Scientist: The target is a four-helix bundle copper-binding protein from Bacillales: MGVLSGSPSNMDQCIEECLKCARACEECHTACLQEPDVQARITCIKHLNDCAEICFQSAALMARNSQSAKDFCNLCANMCEGCATECDKFQDEYCKECANICRTCANTCRQMAS

The starting binder is a nanobody: EVQLVESGGGVVQPGGSLRLSCAASGFTFSRYEMSWVRQAPGKGPEWVSSINDSGSFTLYADSVKGRFTISRDNSKNTLYLQMNSLRPEDTALYYCARDVFYTADGSIRNLKYHSSQGTLVTVSS

Structure prediction before any mutation:
Amino acid sequence: MGVLSGSPSNMDQCIEECLKCARACEECHTACLQEPDVQARITCIKHLNDCAEICFQSAALMARNSQSAKDFCNLCANMCEGCATECDKFQDEYCKECANICRTCANTCRQMAS
Amino acid sequence: EVQLVESGGGVVQPGGSLRLSCAASGFTFSRYEMSWVRQAPGKGPEWVSSINDSGSFTLYADSVKGRFTISRDNSKNTLYLQMNSLRPEDTALYYCARDVFYTADGSIRNLKYHSSQGTLVTVSS
Repeated sequence: MGVLSGSPSNMDQCIEECLKCARACEECHTACLQEPDVQARITCIKHLNDCAEICFQSAALMARNSQSAKDFCNLCANMCEGCATECDKFQDEYCKECANICRTCANTCRQMAS
Repeated sequence: EVQLVESGGGVVQPGGSLRLSCAASGFTFSRYEMSWVRQAPGKGPEWVSSINDSGSFTLYADSVKGRFTISRDNSKNTLYLQMNSLRPEDTALYYCARDVFYTADGSIRNLKYHSSQGTLVTVSS
């Protein structure tokens, strides 16, 4: 929930989803590094890192009402979709949860950027 | 195995209402965003509406906004679509789906987990 009063909007929801997604990607990234099969996860780990960064930045731009927010959200949506696809390759519950959060974030960002 | 079973379709006159249901099994329903997708005769699939895991946030395609209401009951693993003010262009096979990537214009980028059966809605006078 933001600090400014008002009814929820597509932008408010997109901010919340981006922050949730950035956290999920950082947690998933950290957990993947602990796994015995980490070498098989290198591509996923790279996507998680990029996805977290773009999601944090997208949330910040939206919170400031930046004119660049829609362009960032379009890129964020594509990166989250790719990240979800990578996380789907692994059976850990945290990968499945991260993938779900990334999918919702991608869809929410596309709605906001349209 | 993911299973999604739709029901509630039928034939109605323009202006009528229908309520669709989708029973889900084989996964933890409460952890997933769910979507309704429709396919009119001779056309590709079109995204209709989505609802997040808790049910706190809903999205609608412009063509149905204000007429359709998506909801879910996580205790019953069931997704719903209340369709009001139905129009002939709403005639389609409706199915629920998981893991859908969609855009605001109703385009679907990837469709993996959905019912193969769906439920038919026919709106005709």

Where does it sit?

Colleague: Mainly along the target helix running through Glu93 to Gln111, also reaching target Gln13, Lys20 and Glu81. Numbering is sequential along each chain, with no antibody scheme. All structures and binding effects here are computed, and only experiments could confirm them. Each design is compared with its parent, the best so far.

Scientist: Binder Glu33 in CDR1 hydrogen-bonds to target Thr104, and Ala104 in CDR3 grazes target Gln111 and Ser114. Which way do serine at 33 and glycine at 104 push binding?

Colleague: Downward, in the prediction. Ser33 keeps that bond and adds a backbone hydrogen bond with target Asn100, but binder Arg31 loses its own. Neither substitution can be blamed separately.

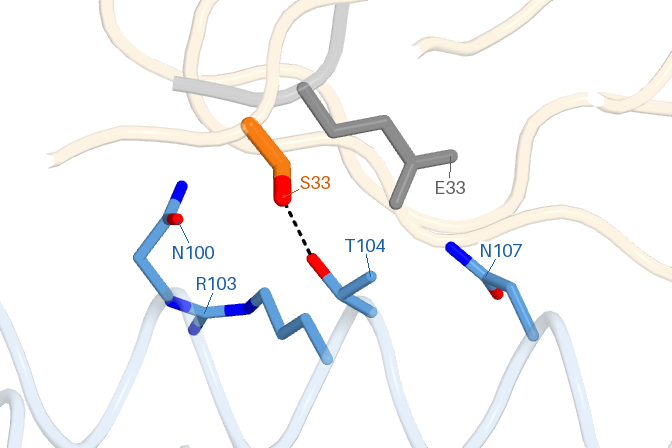
Serine in place of Glu33 near target Asn100 and Thr104, with the old side chain gray, the new orange and target residues blue. Throughout, dashed lines are the polar contacts of just the one model drawn; the text counts only contacts that most of the models share.

Scientist: Binder Tyr32 rests against target Asn100, and Phe57 in CDR2 against target Gln13. Is lysine at 32 with arginine at 57 an improvement?

Colleague: No, a predicted step backward. Arg57 forms a salt bridge with target Glu17, but Lys32 sits near target Arg103, and binder Glu33 loses its hydrogen bond. Repulsion between positive charges may outweigh the gain.

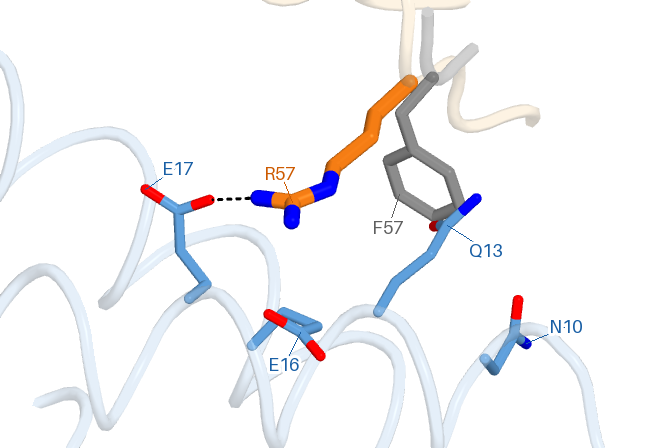
Arginine in place of Phe57, near target Gln13, Glu16 and Glu17.

Scientist: In CDR3, Val100 has a backbone hydrogen bond with target Asn107, and Arg109 a salt bridge with target Glu81. Would ordering serine at 100 with glutamate at 109 give me a better binder?

Colleague: No, it is predicted to be far worse, with no reliable placement on the target. Reversing the charge beside target Glu81 plausibly turns attraction into repulsion.

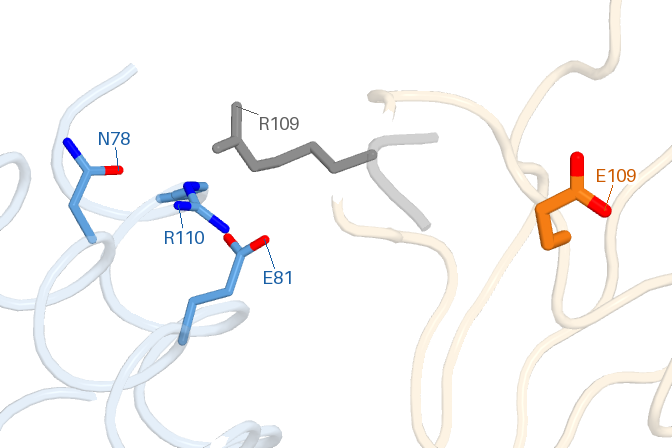
Glutamate in place of Arg109, overlaid on the parent's pose near target Glu81 and Arg110.

Scientist: Binder Tyr102 lies against target Asn107, sharing a backbone hydrogen bond. Where does tryptophan there, with histidine in place of the salt-bridging Arg109, take binding?

Colleague: Sharply downward, as modelled. Trp102 keeps the packing without the hydrogen bond, and His109 hardly reaches target Glu81. Shorter and mostly neutral, histidine probably cannot stand in for arginine.

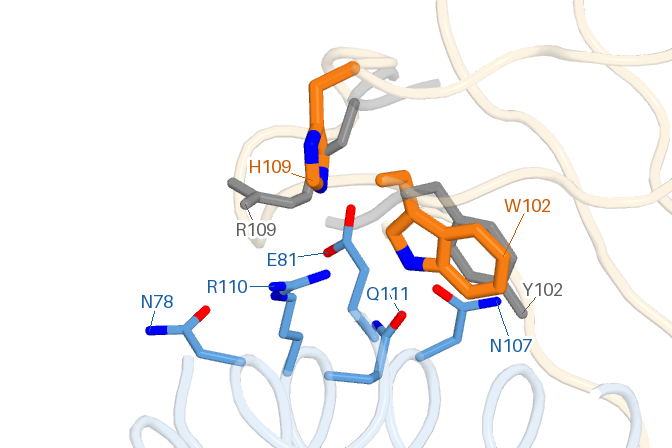
Histidine in place of Arg109 and tryptophan in place of Tyr102, near target Glu81 and Asn107.

Scientist: Binder Asp99 forms a salt bridge with target Arg103. Is tyrosine there an improvement, alongside glycine in place of Glu33, the partner of target Thr104?

Colleague: No, a large predicted step backward, without a dependable bound structure. Removing both polar interactions together may be too costly.

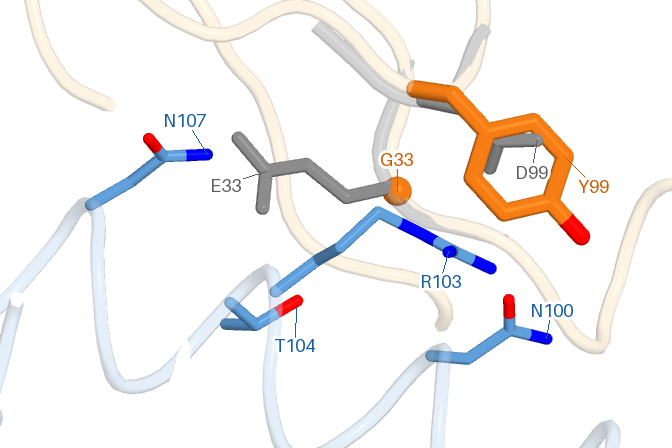
Tyrosine in place of Asp99 and glycine in place of Glu33, overlaid on the parent's pose near target Arg103 and Thr104.

Scientist: Would leucine in place of Tyr32 and glutamine in place of Arg109, which meet target Asn100 and Glu81 respectively, give me a better binder?

Colleague: No, a much worse one is expected, and how it docks is uncertain. Glutamine cannot form the salt bridge, which may contribute.

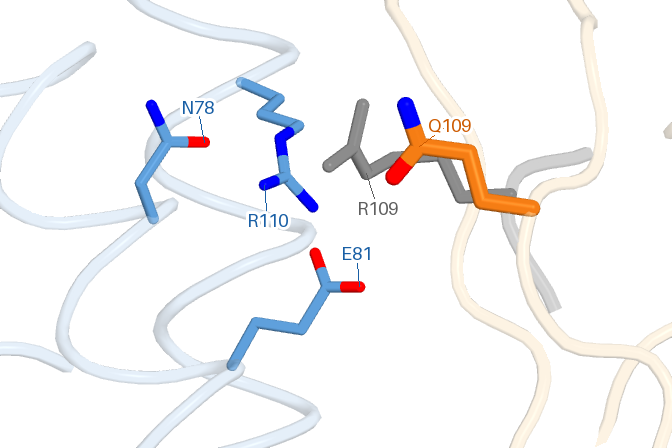
Glutamine in place of Arg109, overlaid on the parent's pose near target Glu81 and Arg110.

Scientist: Binder Tyr32 and Tyr102 lean on target Asn100 and Asn107. Which way does binding go with phenylalanine at 32 and tryptophan at 102?

Colleague: Steeply downward in the prediction, leaving no trustworthy contacts to read. Both Trp102 designs fare badly, so the larger ring is suspect, though neither isolates it.

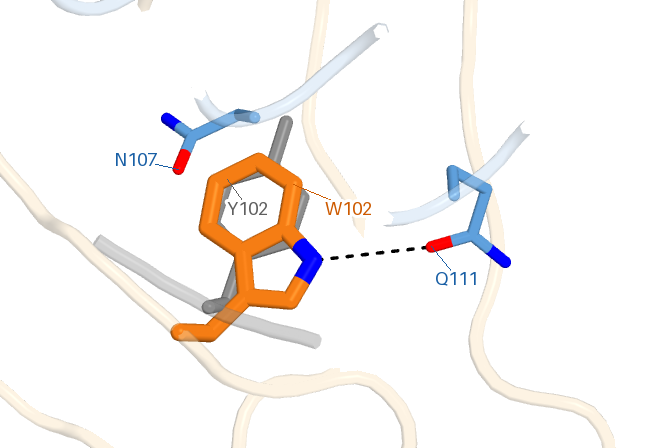
Tryptophan in place of Tyr102, near target Asn107 and Gln111.

Scientist: Is serine in place of Glu33, which bonds to target Thr104, an improvement by itself?

Colleague: No, a computed step backward on this parent. Ser33 keeps the bond, nestles against that threonine and adds a backbone hydrogen bond with target Asn100, so the contacts don't explain the decline.

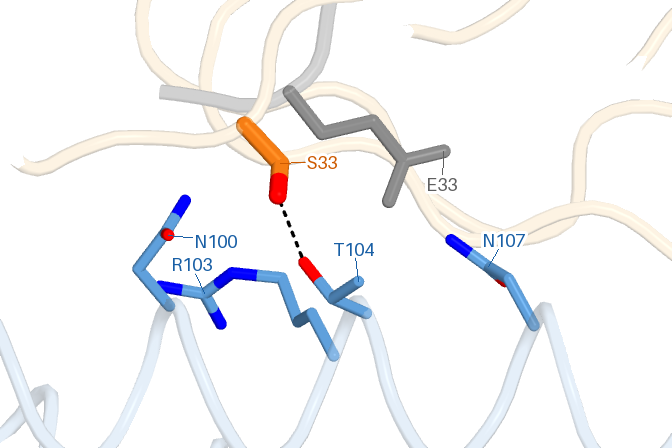
Serine in place of Glu33, near target Asn100, Arg103, Thr104 and Asn107.

Scientist: Binder Asn52 brushes target Gln13, while Phe101 in CDR3 covers target Glu81, Arg103 and Ala106. Would ordering serine at 52 with methionine at 101 give me a better binder?

Colleague: Yes, a better one by prediction, and it becomes the parent. Ser52 makes no lasting contact, while Met101 lies against target Glu81, Arg103 and Asn107. Flexible methionine may fit between these polar side chains better than a rigid ring, though either substitution could be responsible.

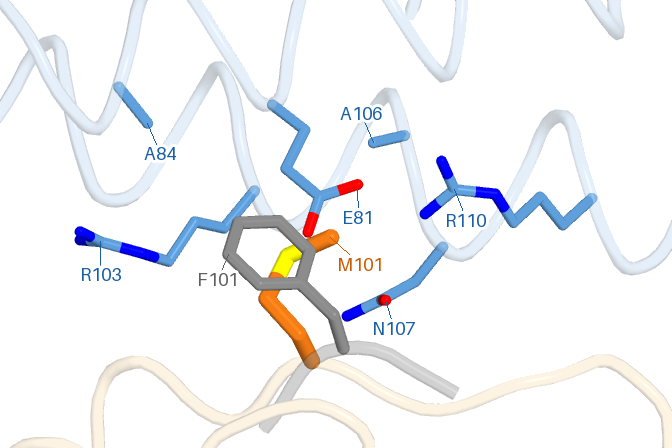
Methionine in place of Phe101, near target Glu81, Arg103 and Asn107.

Scientist: Asp53 in CDR2 pairs with target Lys20. In which direction does alanine there push binding?

Colleague: Downward, as computed. Ala53 has no stable contact, and since this is a lone substitution, the lost salt bridge is the likely cause.

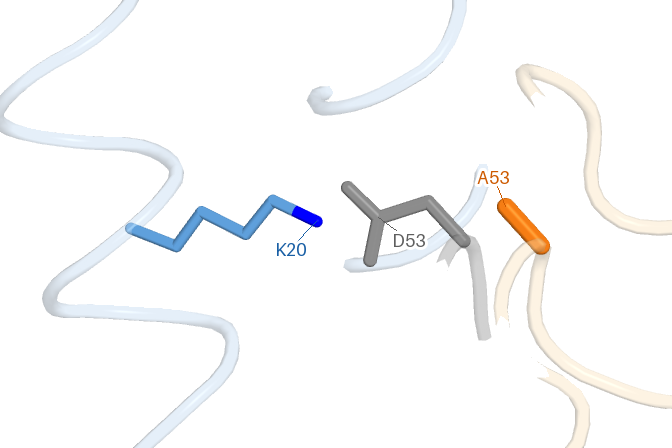
Alanine in place of Asp53, near target Lys20.

Scientist: Binder Glu33 now bonds to target Asn100 and Thr104, and binder Ala104 has a backbone hydrogen bond with target Gln111. Is leucine at 33 with lysine at 104 an improvement?

Colleague: No, a major predicted setback, with no convincing docking. Leucine's side chain cannot hydrogen-bond, and lysine may crowd the end of the target helix, but both explanations are tentative.

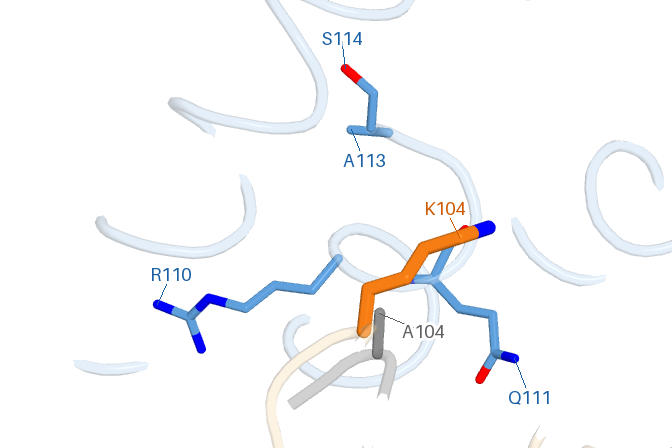
Lysine in place of Ala104, near target Arg110, Gln111 and Ser114.

Scientist: Binder Met101 and Arg109 both touch target Glu81. Would restoring phenylalanine at 101, with serine at 109, give me a better binder?

Colleague: No, a far worse one is predicted. Phe101 regains its earlier packing, but Ser109 holds on to nothing. The missing salt bridge probably matters, perhaps compounded by losing methionine.

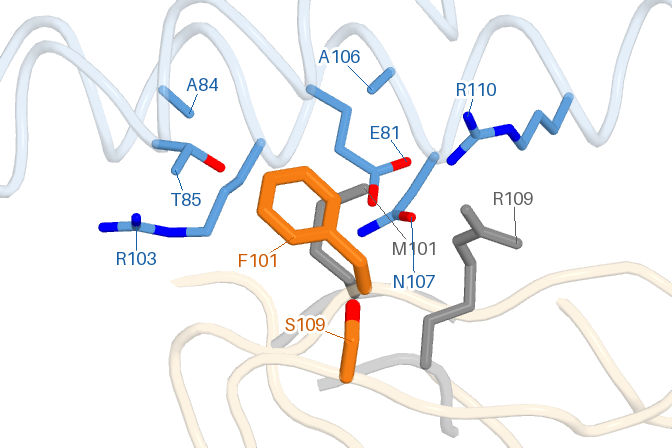
Phenylalanine in place of Met101 and serine in place of Arg109, near target Glu81, Arg103 and Arg110.

Scientist: Take glutamine in place of Glu33 and glycine in place of Ala104, partners of target Thr104 and Gln111 respectively. Which way does binding move?

Colleague: Downward, according to the prediction. Both positions keep their contacts, so the interface offers no clear reason.

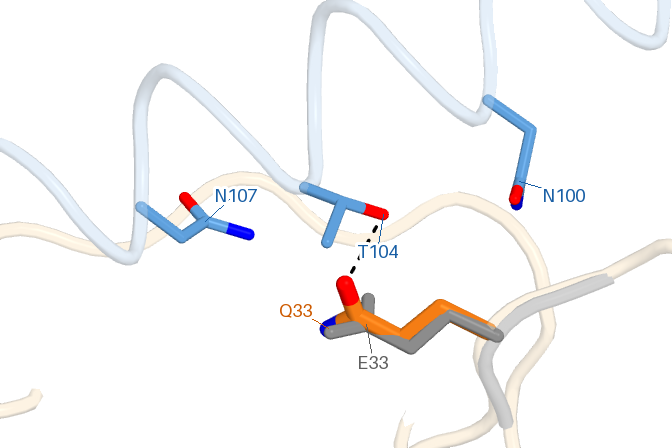
Glutamine in place of Glu33, near target Asn100, Thr104 and Asn107.

Scientist: On the current parent, is serine alone in place of Glu33, facing target Asn100 and Thr104, an improvement?

Colleague: Yes, a predicted improvement, and it carries forward. Ser33 keeps those contacts, binder Tyr32 gains a hydrogen bond to target Glu93, and binder Thr58 a backbone one with target Gln13. The same substitution hurts the starting design, so its value apparently depends on Ser52, Met101 or both, perhaps through a shift in seating.

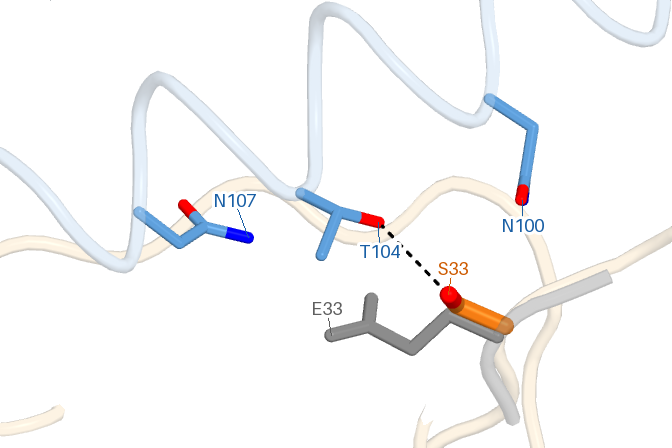
Serine in place of Glu33, near target Asn100, Thr104 and Asn107.

Scientist: Binder Phe57 lies over target Gln13 and Glu16, and binder Tyr102 over target Asn107 and Gln111. Would ordering threonine at 57 with glutamine at 102 give me a better binder?

Colleague: No, a worse one, as modelled. Thr57 hydrogen-bonds to target Glu17, and Gln102 adds a backbone bond with target Arg110 but loses tyrosine's packing. The new polar contacts seemingly don't repay the lost aromatic surface.

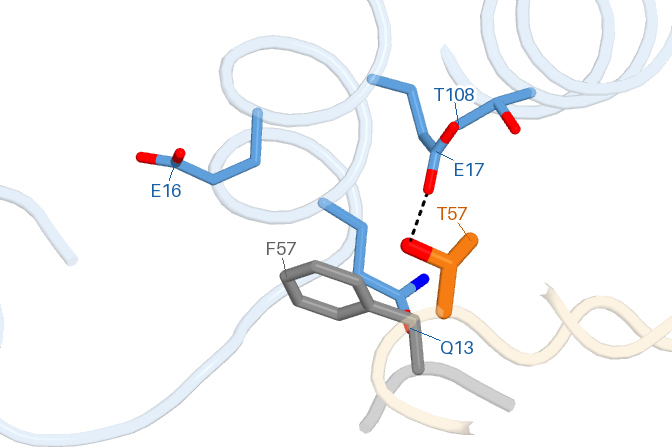
Threonine in place of Phe57, near target Gln13, Glu16 and Glu17.

Scientist: Binder Thr58 has that backbone bond with target Gln13. Where does phenylalanine there push binding?

Colleague: Nowhere; predicted binding stays about level, and the parent stands. Phe58 only skims that glutamine, and binder Tyr32 loses its bond to target Glu93, suggesting neither hydrogen bond is essential.

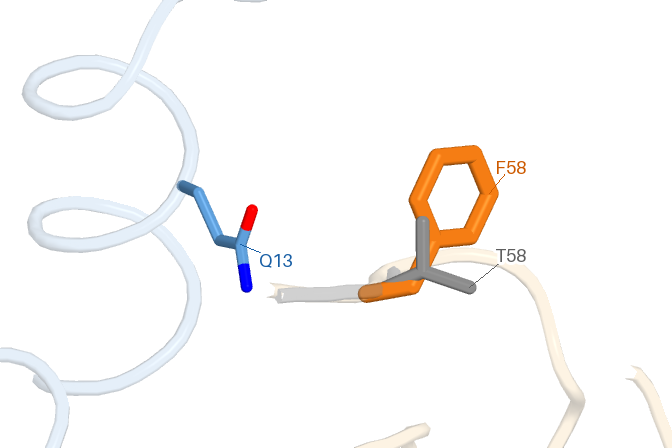
Phenylalanine in place of Thr58, near target Gln13.

Scientist: In CDR3, Ala104 has its backbone bond with target Gln111, while Leu111 makes no persistent contact. Is glycine at 104 with serine at 111 an improvement?

Colleague: Yes, a computed improvement, giving a new parent. Gly104 keeps the bond and binder Thr103 gains a backbone bond with the same glutamine, although binder Asp99 loses its salt bridge. Ser111 stays off the target. The loop may settle more comfortably, but glycine also appears in losing designs and cannot take sole credit.

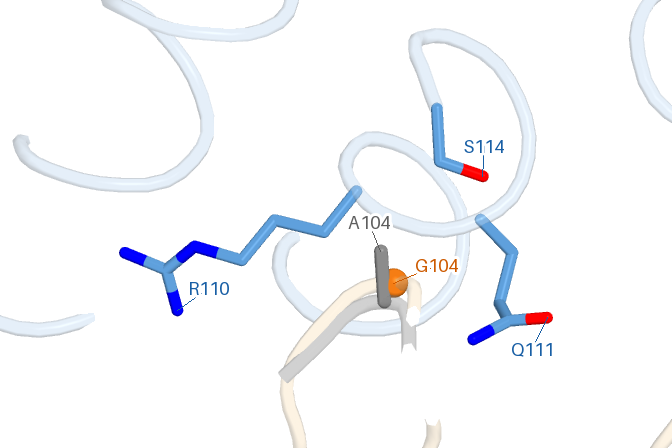
Glycine in place of Ala104, near target Arg110, Gln111 and Ser114.

Scientist: Binder Ser33 bonds to target Asn100 and Thr104, and binder Met101 rests on target Glu81 and Arg103. Would returning them to glutamate and phenylalanine give me a better binder?

Colleague: No, a far worse one is expected. Glu33 bonds to target Thr104 and Asn107 but releases target Asn100, Phe101 again reaches target Ala106, and binder Tyr32 and Phe57 lose some packing. The bulkier pair may disturb how the loops sit.

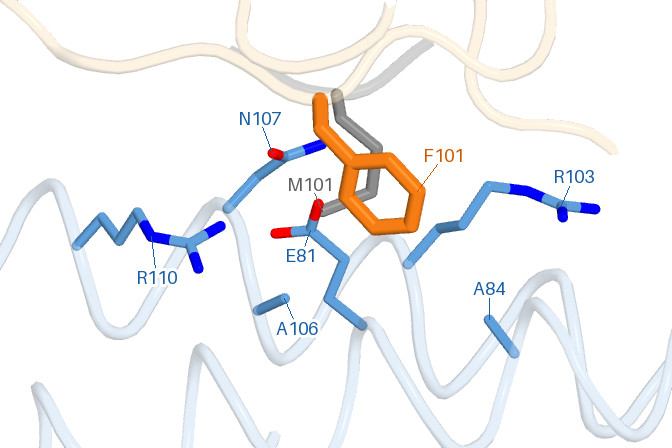
Phenylalanine in place of Met101, near target Glu81, Arg103 and Ala106.

Scientist: Binder Val100 has its backbone bond with target Asn107. In which direction does tyrosine there push binding?

Colleague: Far downward, by prediction. Tyr100 adds hydrogen bonding and packing with that asparagine, but binder Thr103 and Gly104 lose their bonds with target Gln111. The large ring probably displaces the rest of the loop.

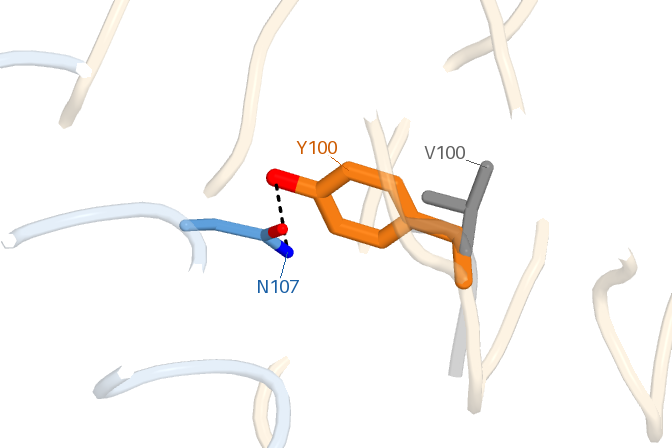
Tyrosine in place of Val100, near target Asn107.

Scientist: Which design is best overall?

Colleague: The one carrying Ser33, Ser52, Met101, Gly104 and Ser111. Its interface is confidently modelled, and it is predicted to bind far better than the start: EVQLVESGGGVVQPGGSLRLSCAASGFTFSRYSMSWVRQAPGKGPEWVSSISDSGSFTLYADSVKGRFTISRDNSKNTLYLQMNSLRPEDTALYYCARDVMYTGDGSIRNSKYHSSQGTLVTVSS

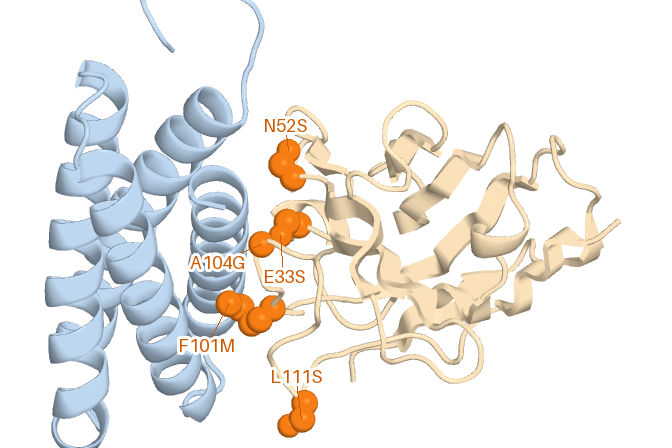
The final complex, with the target pale blue, the binder pale orange and side chains that differ from the start as orange spheres.

Scientist: So what does this target want from a binder?

Colleague: The predictions favor a CDR3 that follows the helix through backbone hydrogen bonds, from binder Val100 and Tyr102 to target Asn107, and from binder Thr103 and Gly104 to target Gln111. They favor complementary charges, with binder Arg109 opposite target Glu81 and binder Asp53 opposite target Lys20. Binder Arg31 also pairs with target Glu97, though no design tests it.

They lean toward keeping binder Tyr32, Phe57 and Tyr102 for aromatic packing, with flexible methionine at 101 and, in that setting, small, polar serine at 33. They disfavor replacing Arg109, removing the acid at 53, and adding bulk as tyrosine at 100 or tryptophan at 102. Much of this rests on paired substitutions, and a new local contact is no guarantee of better predicted binding when the rest of the interface shifts.